# Substitutions in a nanobody against a reverse transcriptase-like protein

A helix-borne lysine stood out at this site on a reverse transcriptase-like protein from a Chloroflexota bacterium, offering a charged tip and a long, greasy stem beside a group of hydrophobic residues. The binder was a nanobody of 117 residues. All structures and outcomes here were computed, and none was confirmed by experiment.

Target sequence: MIEITLVFEGGSRGNPGAGFGRYAIIKGNQRTVTHLEFGGTMTTPEAEYDTLITALETLVHQERASETALTIQGSSQLVVNQLKGIWRTREVRLRHRFDRVSDLLGQFRSVRLSRIPRERVTRLLKH

Starting nanobody: QVQLAESGGGLVQPGGSLRLSCSASGGKFSSYDMGWYRQAPGKQRELVASIHRQFSDVTNYADSVKGRFTISRDNVEKRVYLEMNNLKPEDTAVYYCNARREILDYWGQGTQVTVSS

Predicted structure:
Amino acid sequence: MIEITLVFEGGSRGNPGAGFGRYAIIKGNQRTVTHLEFGGTMTTPEAEYDTLITALETLVHQERASETALTIQGSSQLVVNQLKGIWRTREVRLRHRFDRVSDLLGQFRSVRLSRIPRERVTRLLKH
Amino acid sequence: QVQLAESGGGLVQPGGSLRLSCSASGGKFSSYDMGWYRQAPGKQRELVASIHRQFSDVTNYADSVKGRFTISRDNVEKRVYLEMNNLKPEDTAVYYCNARREILDYWGQGTQVTVSS
Repeated sequence: MIEITLVFEGGSRGNPGAGFGRYAIIKGNQRTVTHLEFGGTMTTPEAEYDTLITALETLVHQERASETALTIQGSSQLVVNQLKGIWRTREVRLRHRFDRVSDLLGQFRSVRLSRIPRERVTRLLKH
Repeated sequence: QVQLAESGGGLVQPGGSLRLSCSASGGKFSSYDMGWYRQAPGKQRELVASIHRQFSDVTNYADSVKGRFTISRDNVEKRVYLEMNNLKPEDTAVYYCNARREILDYWGQGTQVTVSS
């Protein structure tokens, strides 16, 4: 059983504005942080979702997802609550992203999702 | 359409443990919230535990089983488990596996759990 922790955050400059994101892949004692710059104009939730999607696609491609227990951590109330089904995802742009995340998550053996304080996300995503 | 099959029921002494298993076929397993319900003779079917379709740590438990029972899922094997510890005579019932997506509910045929001296 492979155990991986994924920490992610995203944002936009202006909301809407230029989107960006960061994510960390933590496996045992190893931690790698990836920085992303998205083109175009996007909202903060869109950037948060796109960061998560990019990280999940990387994990599915590079790891044996069916043998992986994945823990996802982030500070986004909207993304976490939508993925958990606490809040509905009604916006078409977010629904498309929600559906993509759901498809990717189904490829892992098990997935845990927790919301952690933004300060902790920032600390985990520092190099 | 989802078909559900429970196993692992049986007779056990008070304080004992059992592990129920539910296999799912048909449909997309990761699309369903999964749950265990139970029904004792003369009583209404009640929720025992449920687990989110995607996130294994998003769970609900009946107050009467908290700390004793654990629900889990395996998305690769398409199975849901109920680990039952410190069993009591009050836990005696037929246990049913449930798969839920929006308004759709699917049920297994049930497995008997009997806790008796």

Numbering runs sequentially along each chain and follows no antibody scheme. The nanobody's CDR2 loop lay against target Lys84, Leu83 and Leu105 and the strand from Val111 to Leu113. Its CDR1 reached target Asp103, and its framework met target Arg109. Every substitution was made in the nanobody, and each trial was compared with the reference, the best design up to that point.

1. Aspartate 105 to glutamate lengthened a CDR3 residue that had no lasting contact with the target. The substitution was predicted to be neutral and was not kept. Glu105 made no lasting contact either, so its extra carbon probably had nothing to act on.

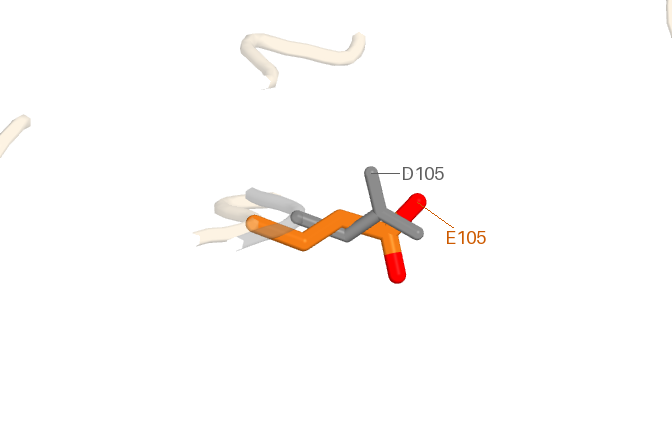
Aspartate 105 to glutamate, with the old side chain gray, the new one orange and no target residue near enough to appear in blue. Only one of the repeated predictions is pictured each time, with dashes for its possible hydrogen bonds; the discussion ignores those that don't recur across predictions.

2. Aspartate 57 to glutamate altered a CDR2 residue that rested on target Arg112 and hydrogen bonded to the backbone of target Leu113. Predicted binding stayed about level, and the reference stood. Glu57 kept both interactions, packed on Leu113 and formed a salt bridge with target Lys84. Exposed charge pairs often gain little over contact with water, which may explain the tie.

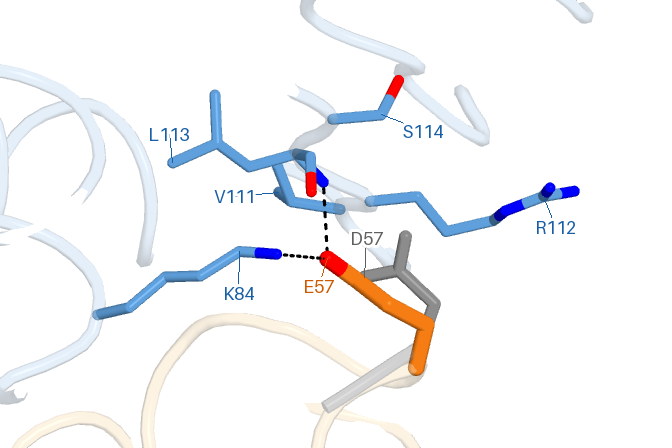
Aspartate 57 to glutamate, beside target Lys84, Arg112 and Leu113.

3. Phenylalanine 55 to tyrosine added a hydroxyl to the CDR2 ring nestled among target Leu83, Lys84, Leu105, Val111 and Leu113. This was expected to hurt and was dropped. The variant could not be placed reliably on the target; a polar tip plausibly suited this oily pocket poorly.

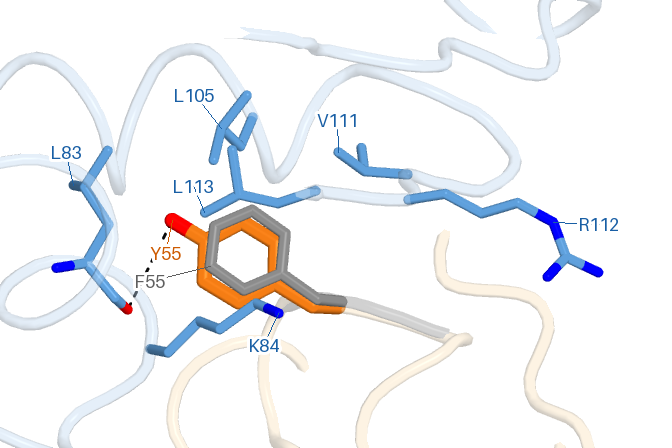
Phenylalanine 55 to tyrosine, among target Leu83, Lys84, Leu105, Val111 and Leu113.

4. Valine 58 to phenylalanine enlarged a CDR2 side chain that leaned on target Lys84. The result was a better predicted binder and became the reference. Phe58 kept that contact and reached target Ile86, probably covering more nonpolar surface than valine could.

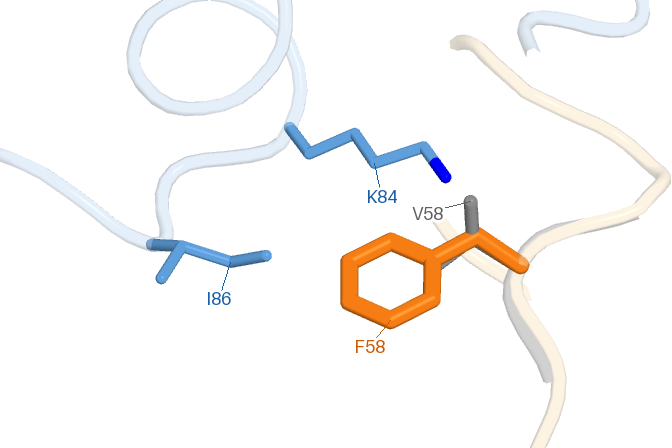
Valine 58 to phenylalanine, with target Lys84 and Ile86.

5. Arginine 53 to methionine came with aspartate 57 to alanine, both in CDR2. Arg53 had grazed target Gly85, while Asp57 held target Arg112 and the Leu113 backbone. The pair was predicted to be strongly deleterious and was discarded. No dependable binding arrangement emerged. Both positions lost polar groups, but their effects could not be separated.

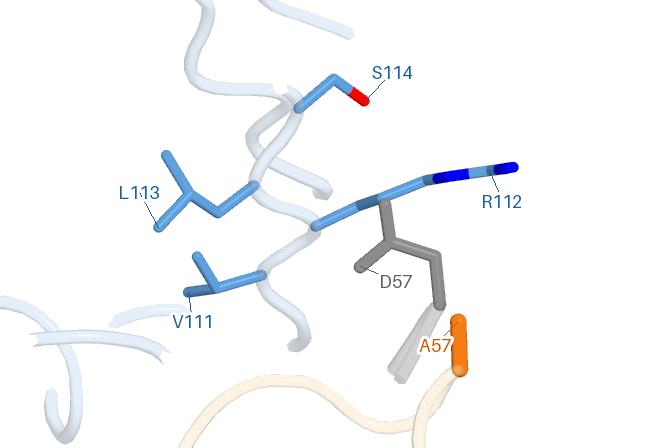
Aspartate 57 to alanine, by target Val111, Arg112, Leu113 and Ser114.

6. Glutamine 54 to leucine replaced a CDR2 amide that only brushed target Ser102, Leu105, Gly106 and Val111. It was expected to help greatly and was carried forward. Leu54 settled against Ser102 and Leu105, and nanobody Arg53 gained a hydrogen bond to Ser102. A compact hydrophobic group likely fitted this helix face and steadied the loop.

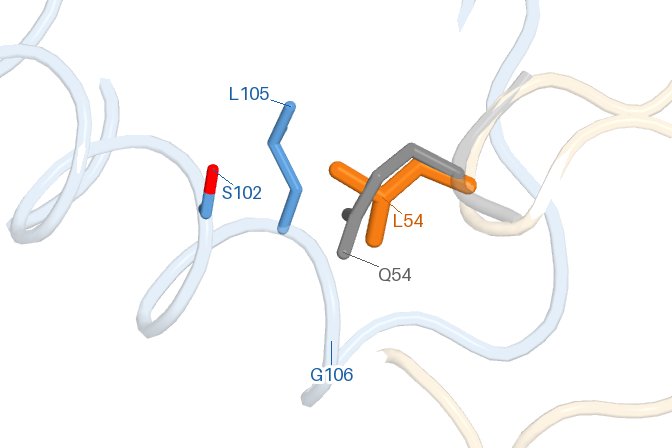
Glutamine 54 to leucine, facing target Ser102, Leu105 and Gly106.

7. Phenylalanine 55 to tryptophan put a larger ring into the pocket between target Leu83, Leu105, Val111 and Leu113. This much poorer predicted binder was rejected. Trp55 added contacts with target Ile72 and Arg112 and a hydrogen bond to the Leu83 backbone. However, nanobody His52 stopped packing on target Lys84, Asp57 lost its bond to target Leu113, and Phe58 left target Ile86. The bulk seemed to displace its neighbors.

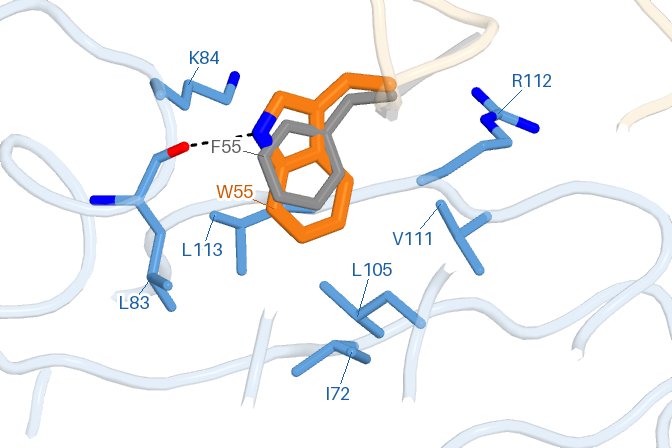
Phenylalanine 55 to tryptophan, among target Ile72, Leu83, Leu105, Val111 and Leu113.

8. Phenylalanine 55 to tryptophan was next combined with aspartate 57 to glutamate, changing both the pocket ring and the residue on target Arg112 and Leu113. Together they were expected to hurt badly, and neither was kept. The modelled placement was unreliable. Tryptophan was the likelier cause, given how each had fared alone.

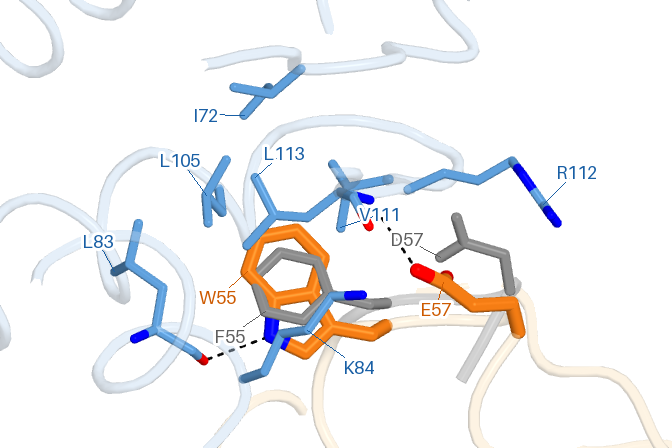
Phenylalanine 55 to tryptophan and aspartate 57 to glutamate, near target Leu83, Lys84, Arg112 and Leu113.

9. Serine 56 to threonine added a methyl to the CDR2 residue that hydrogen bonded to the target's Val111 backbone through both main chain and side chain. It was predicted to be deleterious, so serine stayed. Thr56 touched target Ser110 but kept only the main-chain bond, and nanobody Asp57 lost its bond to target Leu113. Branching probably disturbed the close fit along the strand.

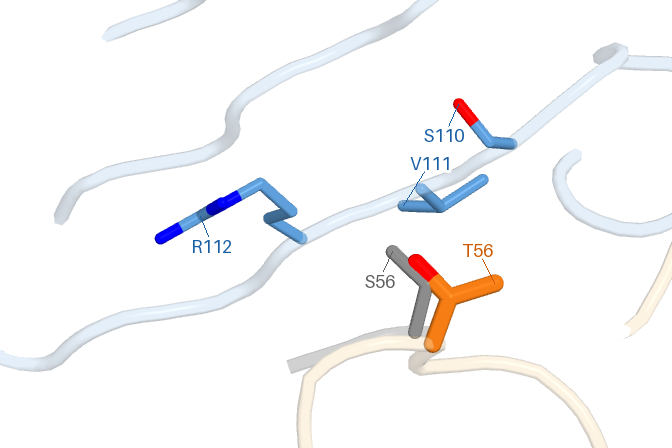
Serine 56 to threonine, along target Ser110, Val111 and Arg112.

10. Leucine 54 to phenylalanine enlarged the side chain lying on target Ser102 and Leu105. The variant was a far poorer predicted binder and was set aside. Phe54 touched the same residues, but the hydrogen bonds from nanobody Arg53 to target Ser102 and from Asp57 to target Leu113 disappeared. The ring may have propped the loop away.

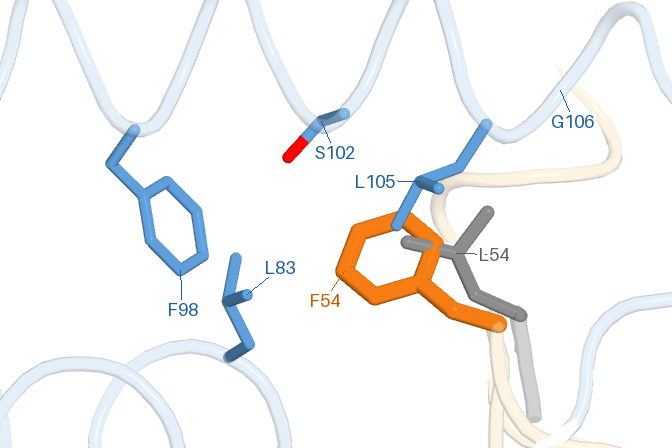
Leucine 54 to phenylalanine, near target Phe98, Ser102 and Leu105.

11. Phenylalanine 55 to glutamate exchanged the ring among the target's leucines and Val111 for an acid. A strongly deleterious effect was predicted, and the reference remained. No trustworthy complex was obtained, consistent with the cost of losing the ring and burying a charge.

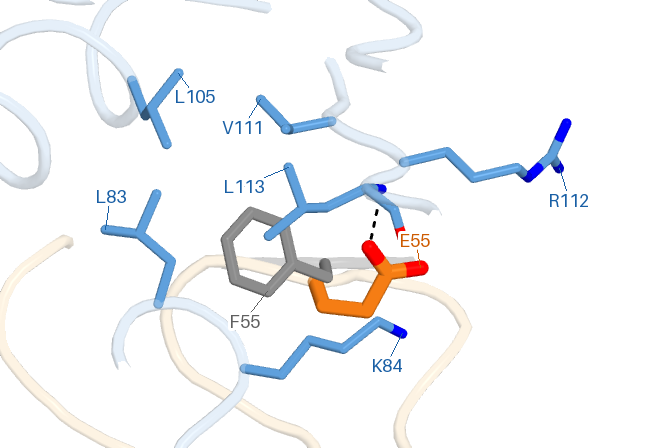
Phenylalanine 55 to glutamate, among target Leu83, Lys84, Leu105, Val111 and Leu113.

12. Phenylalanine 55 to tyrosine returned to the pocket by target Leu83 and Leu105, now with nanobody Leu54 and Phe58 present. It was expected to hurt and was not adopted. Tyr55 retained the packing and hydrogen bonded to the Leu83 backbone, which apparently did not repay taking its hydroxyl out of water.

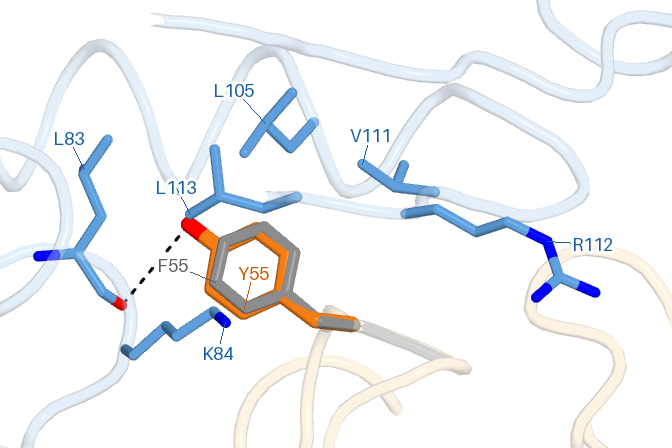
Phenylalanine 55 to tyrosine, with target Leu83, Lys84, Leu105, Val111 and Leu113.

13. Serine 30 to asparagine, at a CDR1 position skimming target Gly106, accompanied phenylalanine 55 to tyrosine in the pocket. The combination was a much poorer predicted binder and was dropped. Tyr55 behaved as before, and Asn30 only grazed target Ser102 and Gly106. The larger loss than with tyrosine alone suggested a cost from Asn30, which the contacts did not explain.

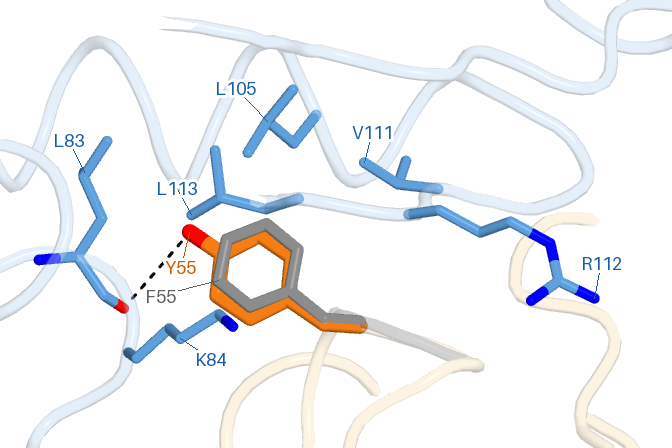
Phenylalanine 55 to tyrosine, surrounded by target Leu83, Leu105, Val111 and Leu113.

14. Aspartate 57 to glutamine removed the charge from the residue on target Arg112 and the Leu113 backbone. This was predicted to be neutral, leaving the reference unchanged. Gln57 preserved both interactions and packed on Leu113, while nanobody Phe55 left target Lys84 and Phe58 left target Ile86. A negative charge here appeared dispensable.

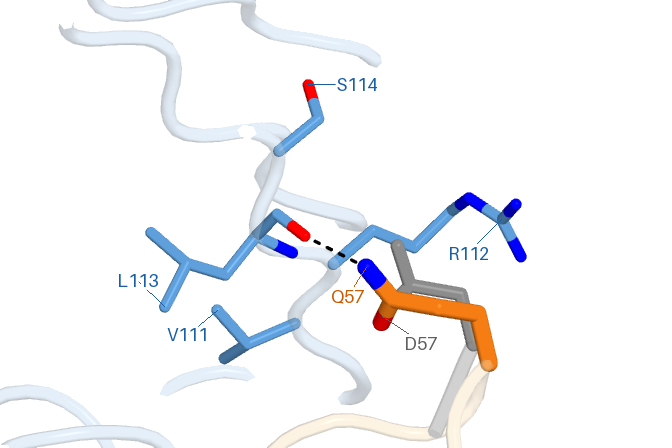
Aspartate 57 to glutamine, beside target Arg112 and Leu113.

15. Lysine 28 to arginine in CDR1 was paired with histidine 52 to glutamate in CDR2. Lys28 had formed a salt bridge with target Asp103; His52 had packed on target Lys84 and hydrogen bonded to its backbone. The pair was expected to hurt substantially and was discarded. Arg28 kept the bridge, but Glu52 lost steady contact. Nanobody Arg53 switched its hydrogen bond from target Ser102 to the Leu83 backbone, and Asp57 lost its bond to target Leu113. This pointed toward position 52, though neither substitution was tried alone.

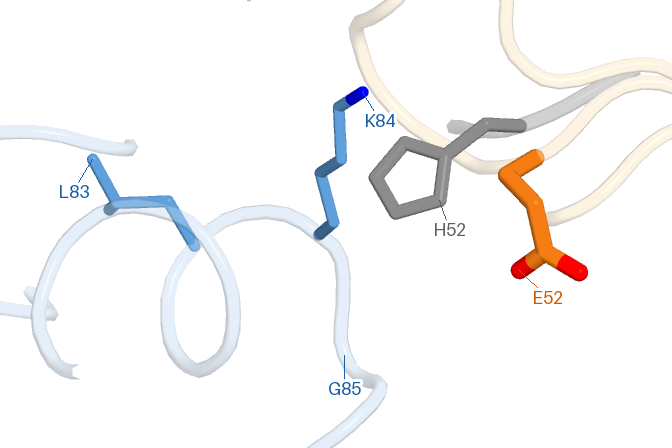
Histidine 52 to glutamate, by target Leu83, Lys84 and Gly85.

16. Aspartate 57 to asparagine, against target Arg112 and Leu113, came with arginine 101 to glutamate, at a CDR3 position without steady target contact. Predicted to be beneficial, the pair became the reference. Asn57 kept aspartate's interactions, and Glu101 stayed clear of the target. Nanobody Phe58 traded target Ile86 for Leu113, and Phe55 left target Lys84. The contacts did not clearly explain the gain, and neither substitution could be credited alone.

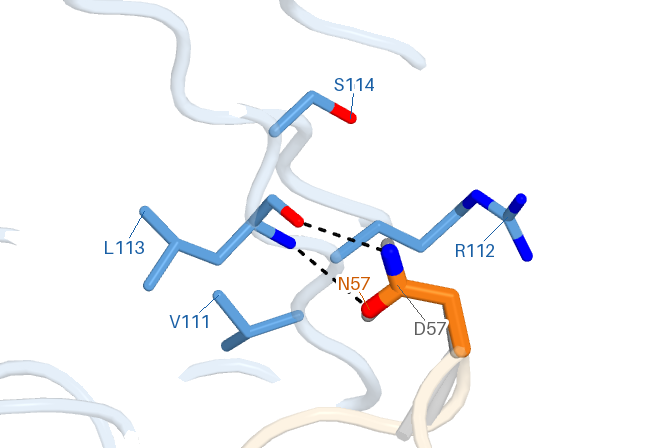
Aspartate 57 to asparagine, along target Val111, Arg112, Leu113 and Ser114.

17. Phenylalanine 55 to tyrosine was tried in this new reference, where the ring touched target Leu83, Leu105, Val111 and Leu113. A poorer predicted binder resulted, so phenylalanine stayed. Tyr55 bonded to the Leu83 backbone and touched target Lys84, but nanobody His52 stopped packing on Lys84 and Arg53 lost its bond to target Ser102. The hydroxyl again seemed hard to accommodate.

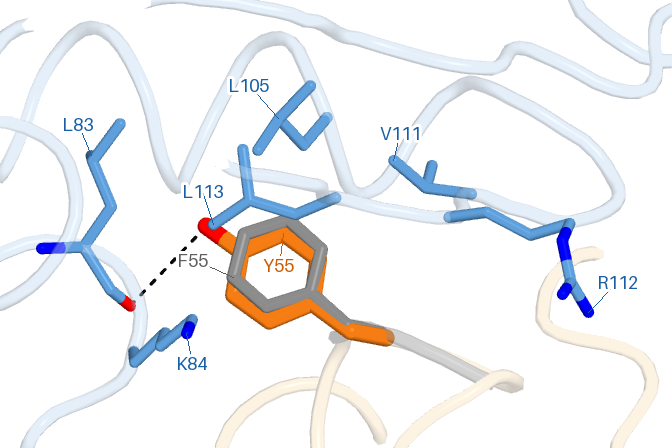
Phenylalanine 55 to tyrosine, near target Leu83, Lys84, Leu105, Val111 and Leu113.

18. Asparagine 57 to isoleucine replaced the amide that lay on target Arg112 and bonded to the Leu113 backbone. It was predicted to be strongly deleterious and was rejected. The binder's position became uncertain, perhaps because a branched, nonpolar side chain fitted poorly against the strand's polar backbone.

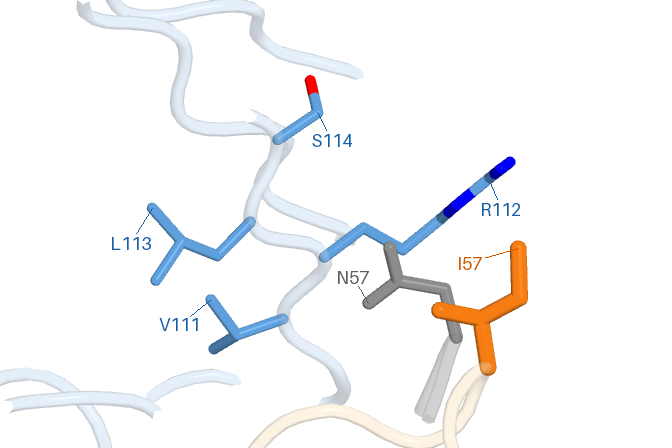
Asparagine 57 to isoleucine, beside target Arg112, Leu113 and Ser114.

The best design came from trial 16 and carried Leu54, Asn57, Phe58 and Glu101. It was a far better predicted binder than the start, with a confidently modelled interface.

Final nanobody: QVQLAESGGGLVQPGGSLRLSCSASGGKFSSYDMGWYRQAPGKQRELVASIHRLFSNFTNYADSVKGRFTISRDNVEKRVYLEMNNLKPEDTAVYYCNAREEILDYWGQGTQVTVSS

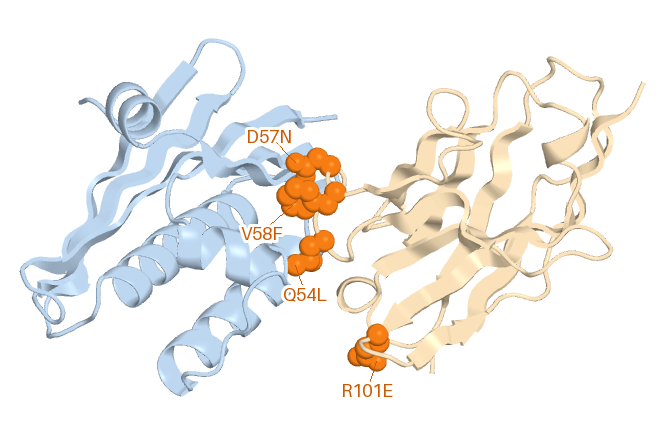
The final complex, with the target pale blue, the nanobody pale orange and side chains that differ from the start as orange spheres.

The predictions favored an interface carried by CDR2: phenylalanine at 55 in the target's hydrophobic pocket, leucine at 54 on target Ser102 and Leu105, and an aromatic ring at 58 on target Lys84. Along the target strand, they favored a small serine at 56 and a polar residue at 57, where acids and amides were both tolerated.

Nanobody His52 on target Lys84, Arg53 on target Ser102 and Lys28 on target Asp103 were retained, though never varied singly. Framework Asp74, Asn75 and Val76 held target Arg109 and went untested. The predictions argued against a hydroxyl, charge or larger ring at 55, phenylalanine at 54, and side chains that branch close to the backbone at 56 or 57. Added contacts were a poor guide, especially when neighboring hydrogen bonds were lost.